# Fitting a nanobody to Flowering-promoting factor 1-like protein 1

The surface this nanobody covers on its target, Flowering-promoting factor 1-like protein 1 from rosids, combines strands, loops and an adjoining helical patch, with hydrophobic side chains lying among polar and charged ones. All structures and binding effects described here are computed, and none is measured.

Target sequence: MITRILHYYGGSQQQRMRRKILLHLPTNEVVSSYGSLEKILKGLGWERYYSDADHLLQFHKRTSIDLISLPRDFSKFNSIHMYDIVVKNPNVFHVRDM

Starting nanobody: QVQLQESGGGLVQPGGSLRLSCAASGFTFSIIKMSWVRQAPGEGREWVSSIHKRDGSTYYDDSVKGRFTIARDNVKNTLYLLMDSLKSDDTAVYYCTTPVLDRDTYIFDHVWGQGTQVTVSS

Modelled complex:
Amino acid sequence: MITRILHYYGGSQQQRMRRKILLHLPTNEVVSSYGSLEKILKGLGWERYYSDADHLLQFHKRTSIDLISLPRDFSKFNSIHMYDIVVKNPNVFHVRDM
Amino acid sequence: QVQLQESGGGLVQPGGSLRLSCAASGFTFSIIKMSWVRQAPGEGREWVSSIHKRDGSTYYDDSVKGRFTIARDNVKNTLYLLMDSLKSDDTAVYYCTTPVLDRDTYIFDHVWGQGTQVTVSS
Repeated sequence: MITRILHYYGGSQQQRMRRKILLHLPTNEVVSSYGSLEKILKGLGWERYYSDADHLLQFHKRTSIDLISLPRDFSKFNSIHMYDIVVKNPNVFHVRDM
Repeated sequence: QVQLQESGGGLVQPGGSLRLSCAASGFTFSIIKMSWVRQAPGEGREWVSSIHKRDGSTYYDDSVKGRFTIARDNVKNTLYLLMDSLKSDDTAVYYCTTPVLDRDTYIFDHVWGQGTQVTVSS
């Protein structure tokens, strides 16, 4: 359940000195753009989902009920979205402090 | 708040047909896709089929392709699963589910119905 996982990881608290990053474990690289994230997600079976919500970037899998929904503006991408990505892709991503 | 109620289950012989319905009510906020999931006794939940709201695209698990048809009435907010050529392996509780955008986090959480039993007797 998404709410329990967000609670476990401390939620959306953001402080100037405690920024979170999303790490791609297979390459040990930081996900620093939606372009790189989309490429990784497509390799995991995710496809772009085009909805009427112009302010969102969304992905789905054909063989799953899961959806990923992200703010289109990458500057608004924060730990809540990162933890959601981790939960939906086990053993692929990790959230760390900067 | 979105509420889902399944109906149309029952007892049917192999080769028979059923139509399941899932009525959605309450908050009609942005439904992106709706899905059928089934759970046989002692098993985990198994995705069966999905339909996407925007373009009507449909997707099926390989075990049900050609036998099941998912459809949506966008006016009534009702999801259907038309099941033909039923087999004993199709015996399960069938649930409909839809993702709902959490207004505080903007991530999806799923709403589930209570399920409807389908029993295919040999």

Numbering is sequential along each chain, not an antibody scheme. Each design is built on and compared with the template, meaning the best design so far.

## The strand face and neighboring loops

The first design changes the binder's Pro99 to Ile and Thr105 to Asp in CDR3, where they rest on target Leu67 and Ile80, respectively. This variant is predicted to be a severely compromised binder. No reliable pose emerges. Crowding at 99 or a charge beside Ile80 could be responsible.

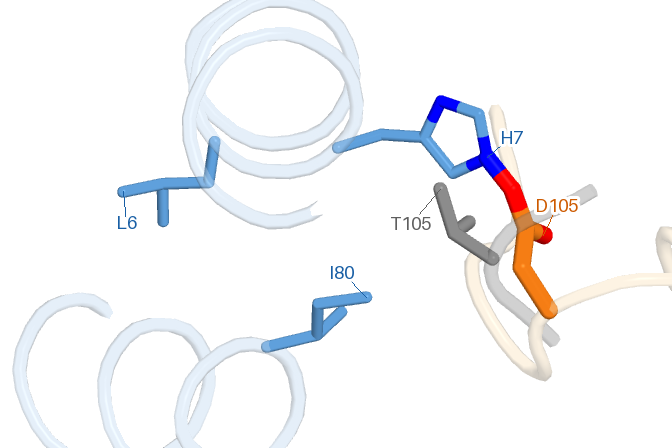
Thr105 to Asp near target Leu6, His7 and Ile80, with the old side chain gray, the new one orange and target residues blue. Throughout, dashed lines are the polar contacts of just the one model drawn; only those that persist from model to model count as bonds in the text.

Next come Lys33 to Glu in CDR1 and His52 to Arg in CDR2. The lysine hydrogen-bonds to the target backbone at Lys61 and Ser64 and lies against Ile65 and Leu67, while the histidine meets Tyr49 and His60. The result is a far looser predicted binder, with no dependable pose. Glutamate cannot donate hydrogen bonds as lysine does, though the bulky arginine may also contribute.

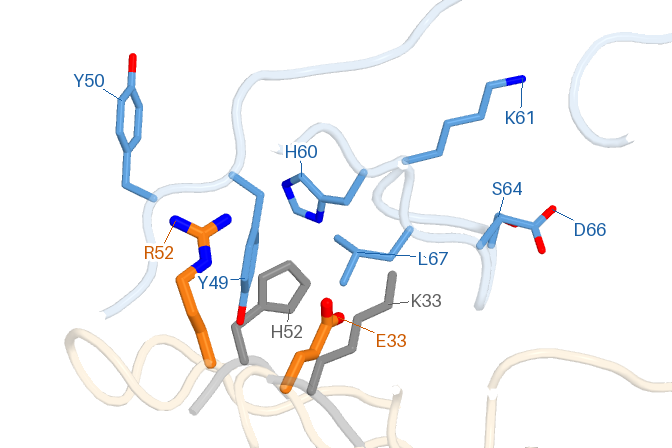
Lys33 to Glu and His52 to Arg beside target Tyr49, His60, Lys61 and Ser64.

Ile32 to Met alters a CDR1 residue that touches target Tyr49 and Leu67 and bonds to Tyr49 through its backbone. The predicted binding verdict is steady, so the template stays. Methionine only grazes Tyr49, and binder Arg54 loses its bond to target Tyr50. Binder Lys33 gains contacts with Tyr49 and His60, which may compensate.

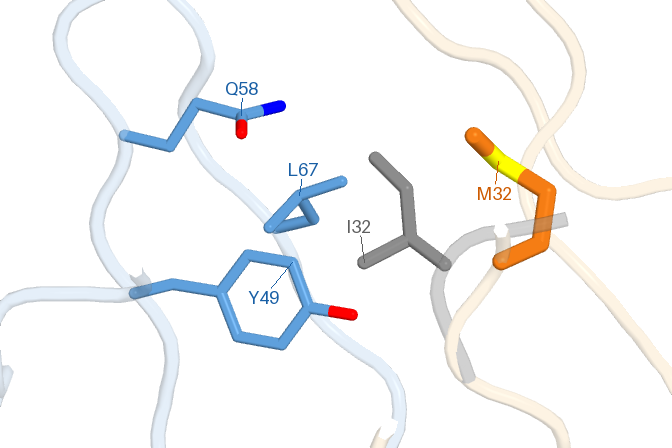
Ile32 to Met with target Tyr49, Gln58 and Leu67.

In CDR3, Ile107 to Leu accompanies Phe108 to Tyr. The isoleucine contacts target Ile80 and Asp84, and the phenylalanine covers Leu67 and Ser69. Under these edits, predicted affinity holds steady, and neither is kept. Leucine additionally reaches target His81 and tyrosine hydrogen-bonds to Gln58, a bond that may merely replace one with water.

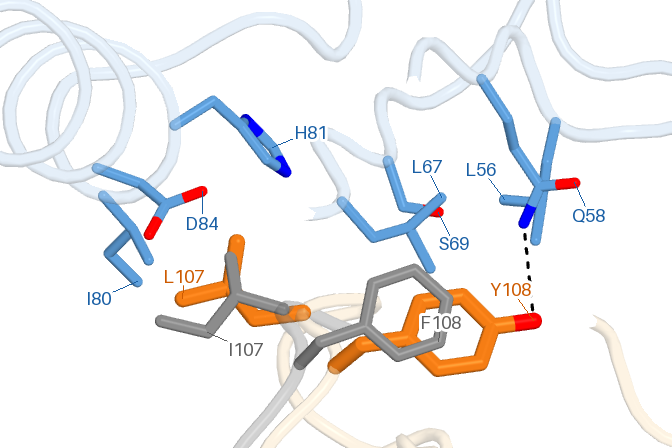
Ile107 to Leu and Phe108 to Tyr among target Gln58, Leu67, Ile80, His81 and Asp84.

Ser35 to Thr in CDR1 comes with Lys53 to Ser in CDR2. Ser35 brushes target Ile65, and Lys53 has no consistent partner. The modelled variant behaves like the template, which stays. Thr35 settles against Ile65 and Ser53 skims target Tyr49, but binder Thr97 leaves Ile65 and Arg54 loses its bond to target Tyr50, suggesting an even trade.

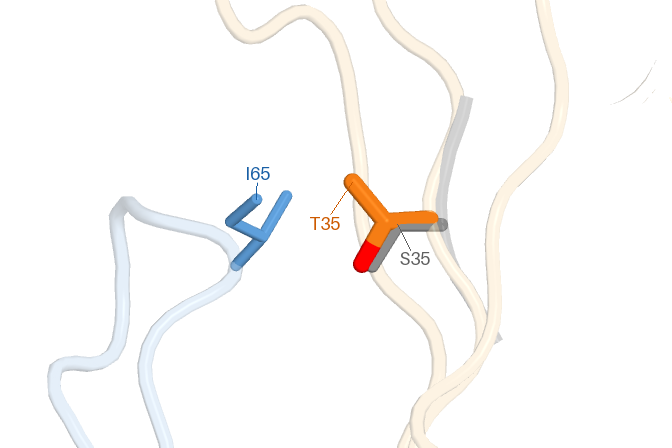
Ser35 to Thr next to target Ile65.

Pro99 to Ala and Ile107 to Val shrink two CDR3 residues, the first lying on target Leu67 and the second on Ile80 and Asp84. This pair gives a tighter predicted binder and becomes the template. Ala99 hardly reaches Leu67, and Val107 keeps only Asp84. Binder His52 gains a hydrogen bond to target His60, while Arg54 stops leaning on target Tyr50. Smaller side chains may let CDR3 settle more comfortably, but neither edit can be credited alone.

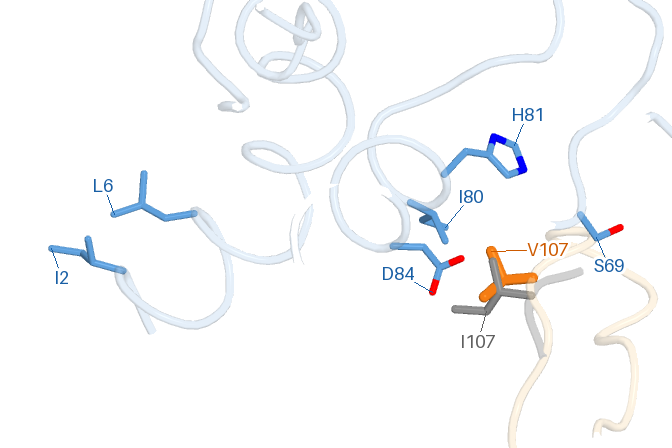
Ile107 to Val near target Ile80, His81 and Asp84.

## Around the target's Lys61 to Asp66 loop

Ile32 to Met returns alongside Tyr59 to Arg in CDR2. In this template Ile32 only skims target Tyr49, while Tyr59 lies against His60 and Arg62. The computed binding verdict is worsened. Met32 remains marginal, Arg59 sits near target Arg62, and the pose shifts, with binder His52 losing its Tyr49 contact and His60 bond. Repulsion between the arginines is a likely cause, since Met32 alone is neutral on the earlier template.

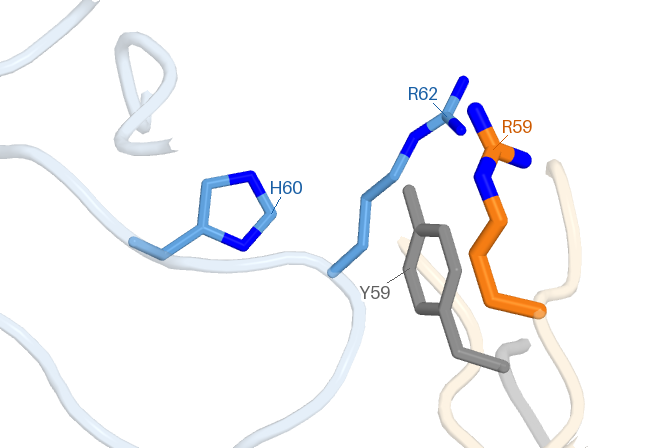
Tyr59 to Arg beside target His60 and Arg62.

Lys33 to Arg keeps the charge of the binder residue that bonds to the backbone of target Lys61 and Ser64 and touches Ile65 and Leu67. Under this edit, expected affinity goes down. Arginine retains the bonds and Leu67 but loses Ile65. The contacts offer little explanation, though its broader tip may fit the loop less well.

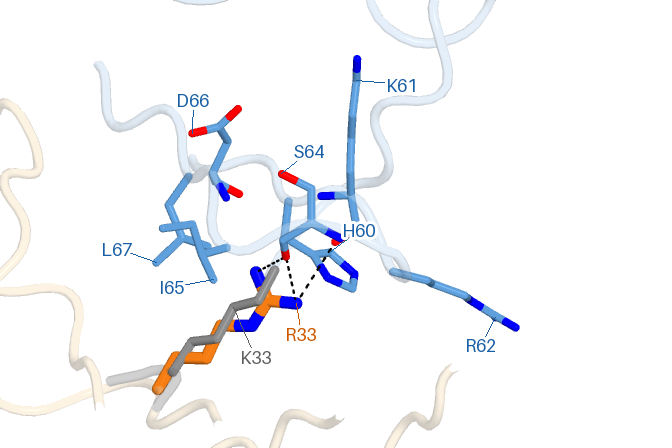
Lys33 to Arg with target Lys61, Ser64, Ile65 and Leu67.

Ile31 to Ser and Ser35 to Met change CDR1 residues that lightly touch target Tyr49 and Ile65, respectively. The variant behaves as a badly compromised binder in the prediction. With no trustworthy pose, the cause is uncertain. Methionine may be too long for a site that tolerates threonine, or Ile31 may help shape CDR1.

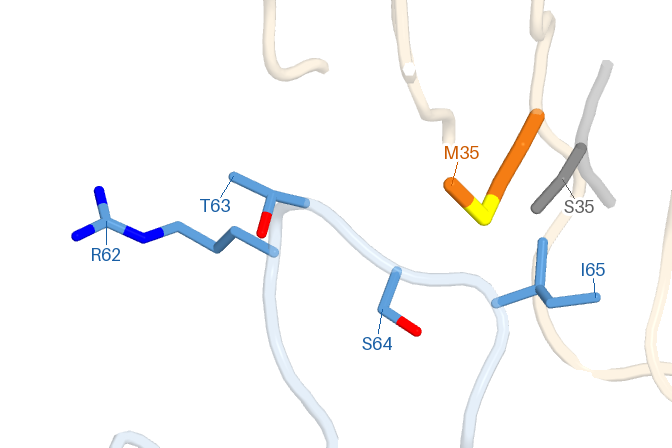
Ser35 to Met near target Arg62, Thr63, Ser64 and Ile65.

## The rings at binder positions 106 and 52

Tyr106 to Arg replaces a CDR3 residue that nestles against target His55, Leu56 and Pro71 and bonds through its backbone to Ser69. The resulting binder is predicted to be looser than the template. Arginine gives up those contacts and merely grazes target His81, suggesting that this patch suits a ring better than a flexible, charged chain.

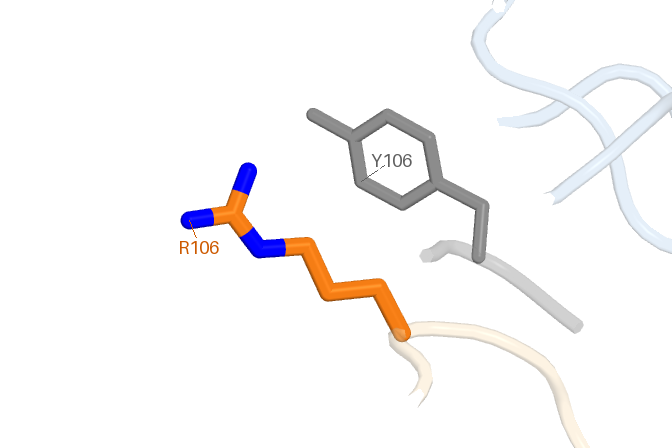
Tyr106 to Arg, with the old binder laid onto the new pose and no target residue close enough to draw.

Lys33 to Leu is paired with His52 to Asn. The lysine bonds to the target loop's backbone and touches Ile65 and Leu67, while the histidine contacts Tyr49 and bonds to His60. The verdict on predicted binding is worse. Leu33 retains only Leu67, and Asn52 only Tyr49. Losing the backbone bonds probably matters, although the edits are not separated.

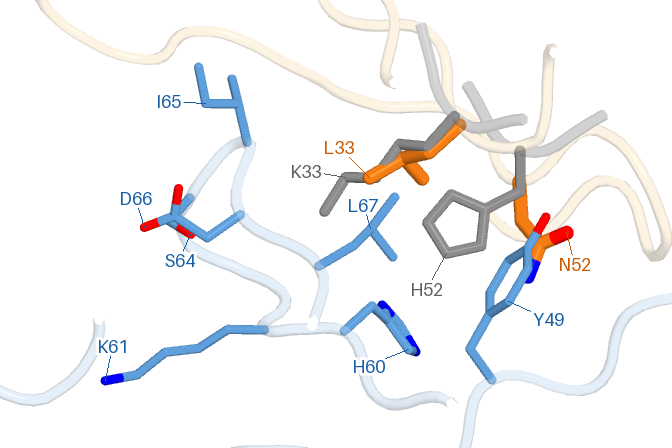
Lys33 to Leu and His52 to Asn with target Tyr49, His60, Lys61, Ser64 and Leu67.

Tyr106 to Phe removes the hydroxyl from the ring on target His55, Leu56 and Pro71, while Val107 to His enlarges the residue on Asp84. Under this pair, modelled affinity falls. Phe106 keeps Leu56 and the backbone bond to target Ser69 but loses His55 and Pro71, and His107 scarcely meets the helix. Either the missing hydroxyl or the added bulk could unsettle CDR3.

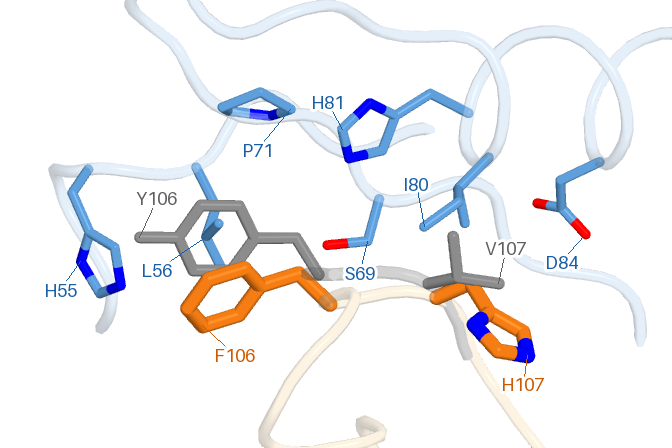
Tyr106 to Phe and Val107 to His among target His55, Leu56, Pro71 and Asp84.

His52 to Leu changes only the CDR2 residue that sits against target Tyr49 and His60 and hydrogen-bonds to the latter. This variant is predicted to be an improved binder and becomes the template. Leucine contacts the same residues without the bond. A nonpolar side chain is probably cheaper to bury against these rings, which is also consistent with the paired arginine and asparagine designs.

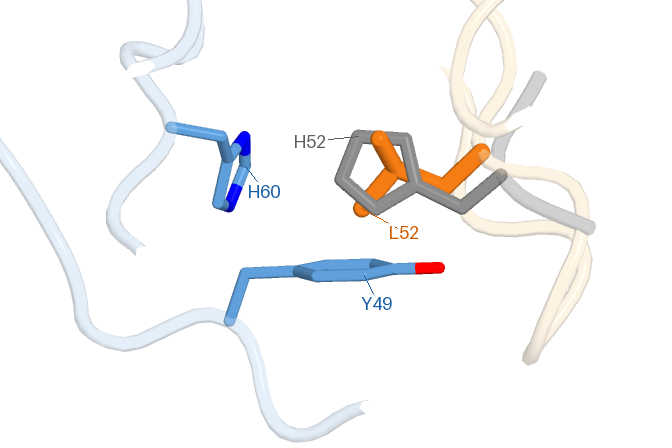
His52 to Leu against target Tyr49 and His60.

## Charged residues and the base of CDR3

Lys33 to Asn comes with Arg54 to Tyr in CDR2. Lys33 holds the target loop's backbone and touches Leu67. Arg54 lies along target Tyr49 to Ser51, bonds to the Tyr50 backbone and forms a salt bridge with Asp52. The result is a far looser predicted binder. It adopts a different pose, with Asn33 brushing target Val87 and Lys88 and Tyr54 lacking a stable partner. Removing both long, positive side chains plausibly releases the target's loops.

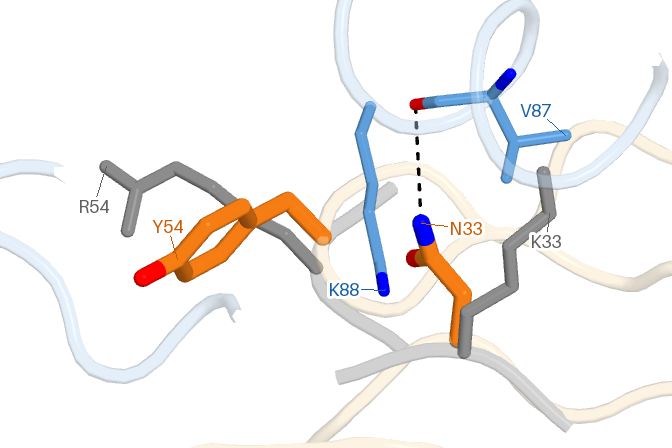
Lys33 to Asn and Arg54 to Tyr, with the old binder laid onto the new pose and target Val87 and Lys88 drawn.

Phe108 to Ala and Asp109 to Arg change neighbors in CDR3. The ring covers target Leu67, Ile68 and Ser69, whereas the aspartate has no lasting target contact. The predicted binding verdict is improved, and both edits join the template. Ala108 keeps Leu67 and gains a backbone hydrogen bond to target Lys88, while binder Ile32 regains Leu67. Removing the ring may let the backbone approach, but Arg109, though still without a partner, could act through charge or loop shape.

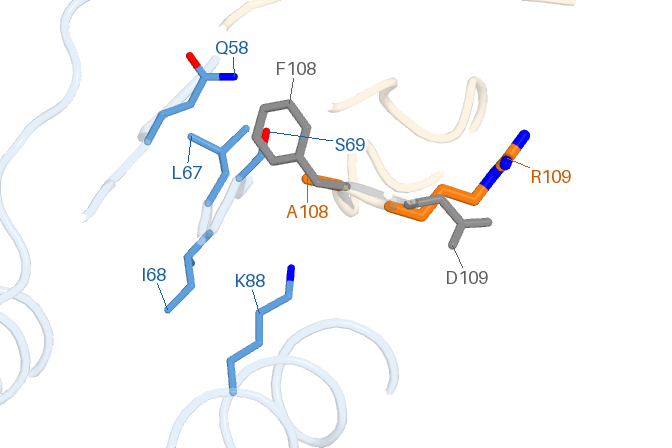
Phe108 to Ala and Asp109 to Arg near target Leu67, Ile68, Ser69 and Lys88.

His110 to Asp alters a CDR3 residue that leans on target Ile65 and hydrogen-bonds to its backbone. Under this edit, predicted affinity drops. Aspartate still touches Ile65 but loses the bond and lies near target Asp66, where like charges probably repel.

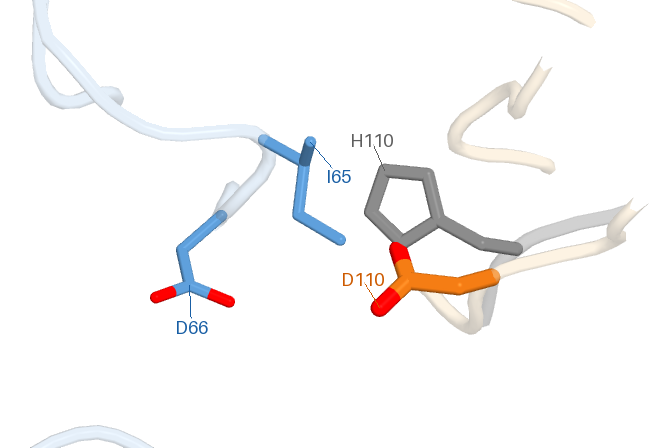
His110 to Asp beside target Ile65 and Asp66.

## The whole interface

The best design carries Pro99 to Ala, Ile107 to Val, His52 to Leu, Phe108 to Ala and Asp109 to Arg. It is predicted to bind far better than the starting nanobody, with a confidently modelled interface.

Final sequence: QVQLQESGGGLVQPGGSLRLSCAASGFTFSIIKMSWVRQAPGEGREWVSSILKRDGSTYYDDSVKGRFTIARDNVKNTLYLLMDSLKSDDTAVYYCTTAVLDRDTYVARHVWGQGTQVTVSS

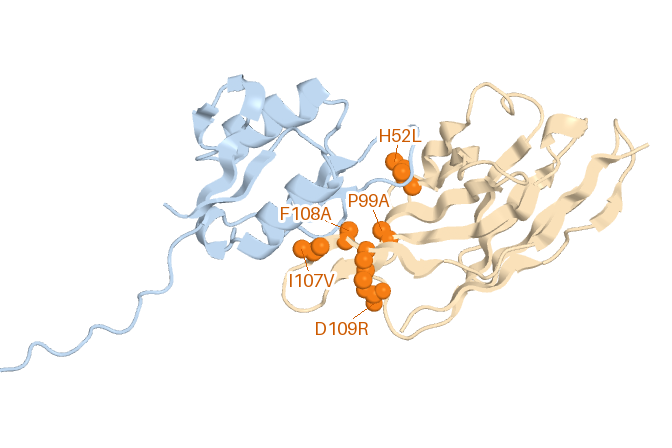
The final complex, with the target pale blue, the binder pale orange and side chains that differ from the start as orange spheres.

The predictions favor a binder that holds the target's loops by their backbone, with Lys33 reaching target Lys61 and Ser64, His110 reaching Ile65, and probably Arg54 reaching Tyr50. They favor nonpolar leucine at binder position 52 against target Tyr49 and His60, and tyrosine at 106 against His55, Leu56 and Pro71. Small side chains at binder positions 99, 107 and 108 also fare well, though only paired edits support this. Framework Trp47 and Trp112 cover target Arg62 to Ile65 but remain untested.

The predictions argue against replacing binder Lys33, even with arginine, and against placing like charges beside target Arg62 or Asp66. More tentatively, they discourage bulk at binder positions 35 and 99. An extra hydrogen bond alone does not ensure tighter predicted binding on this surface.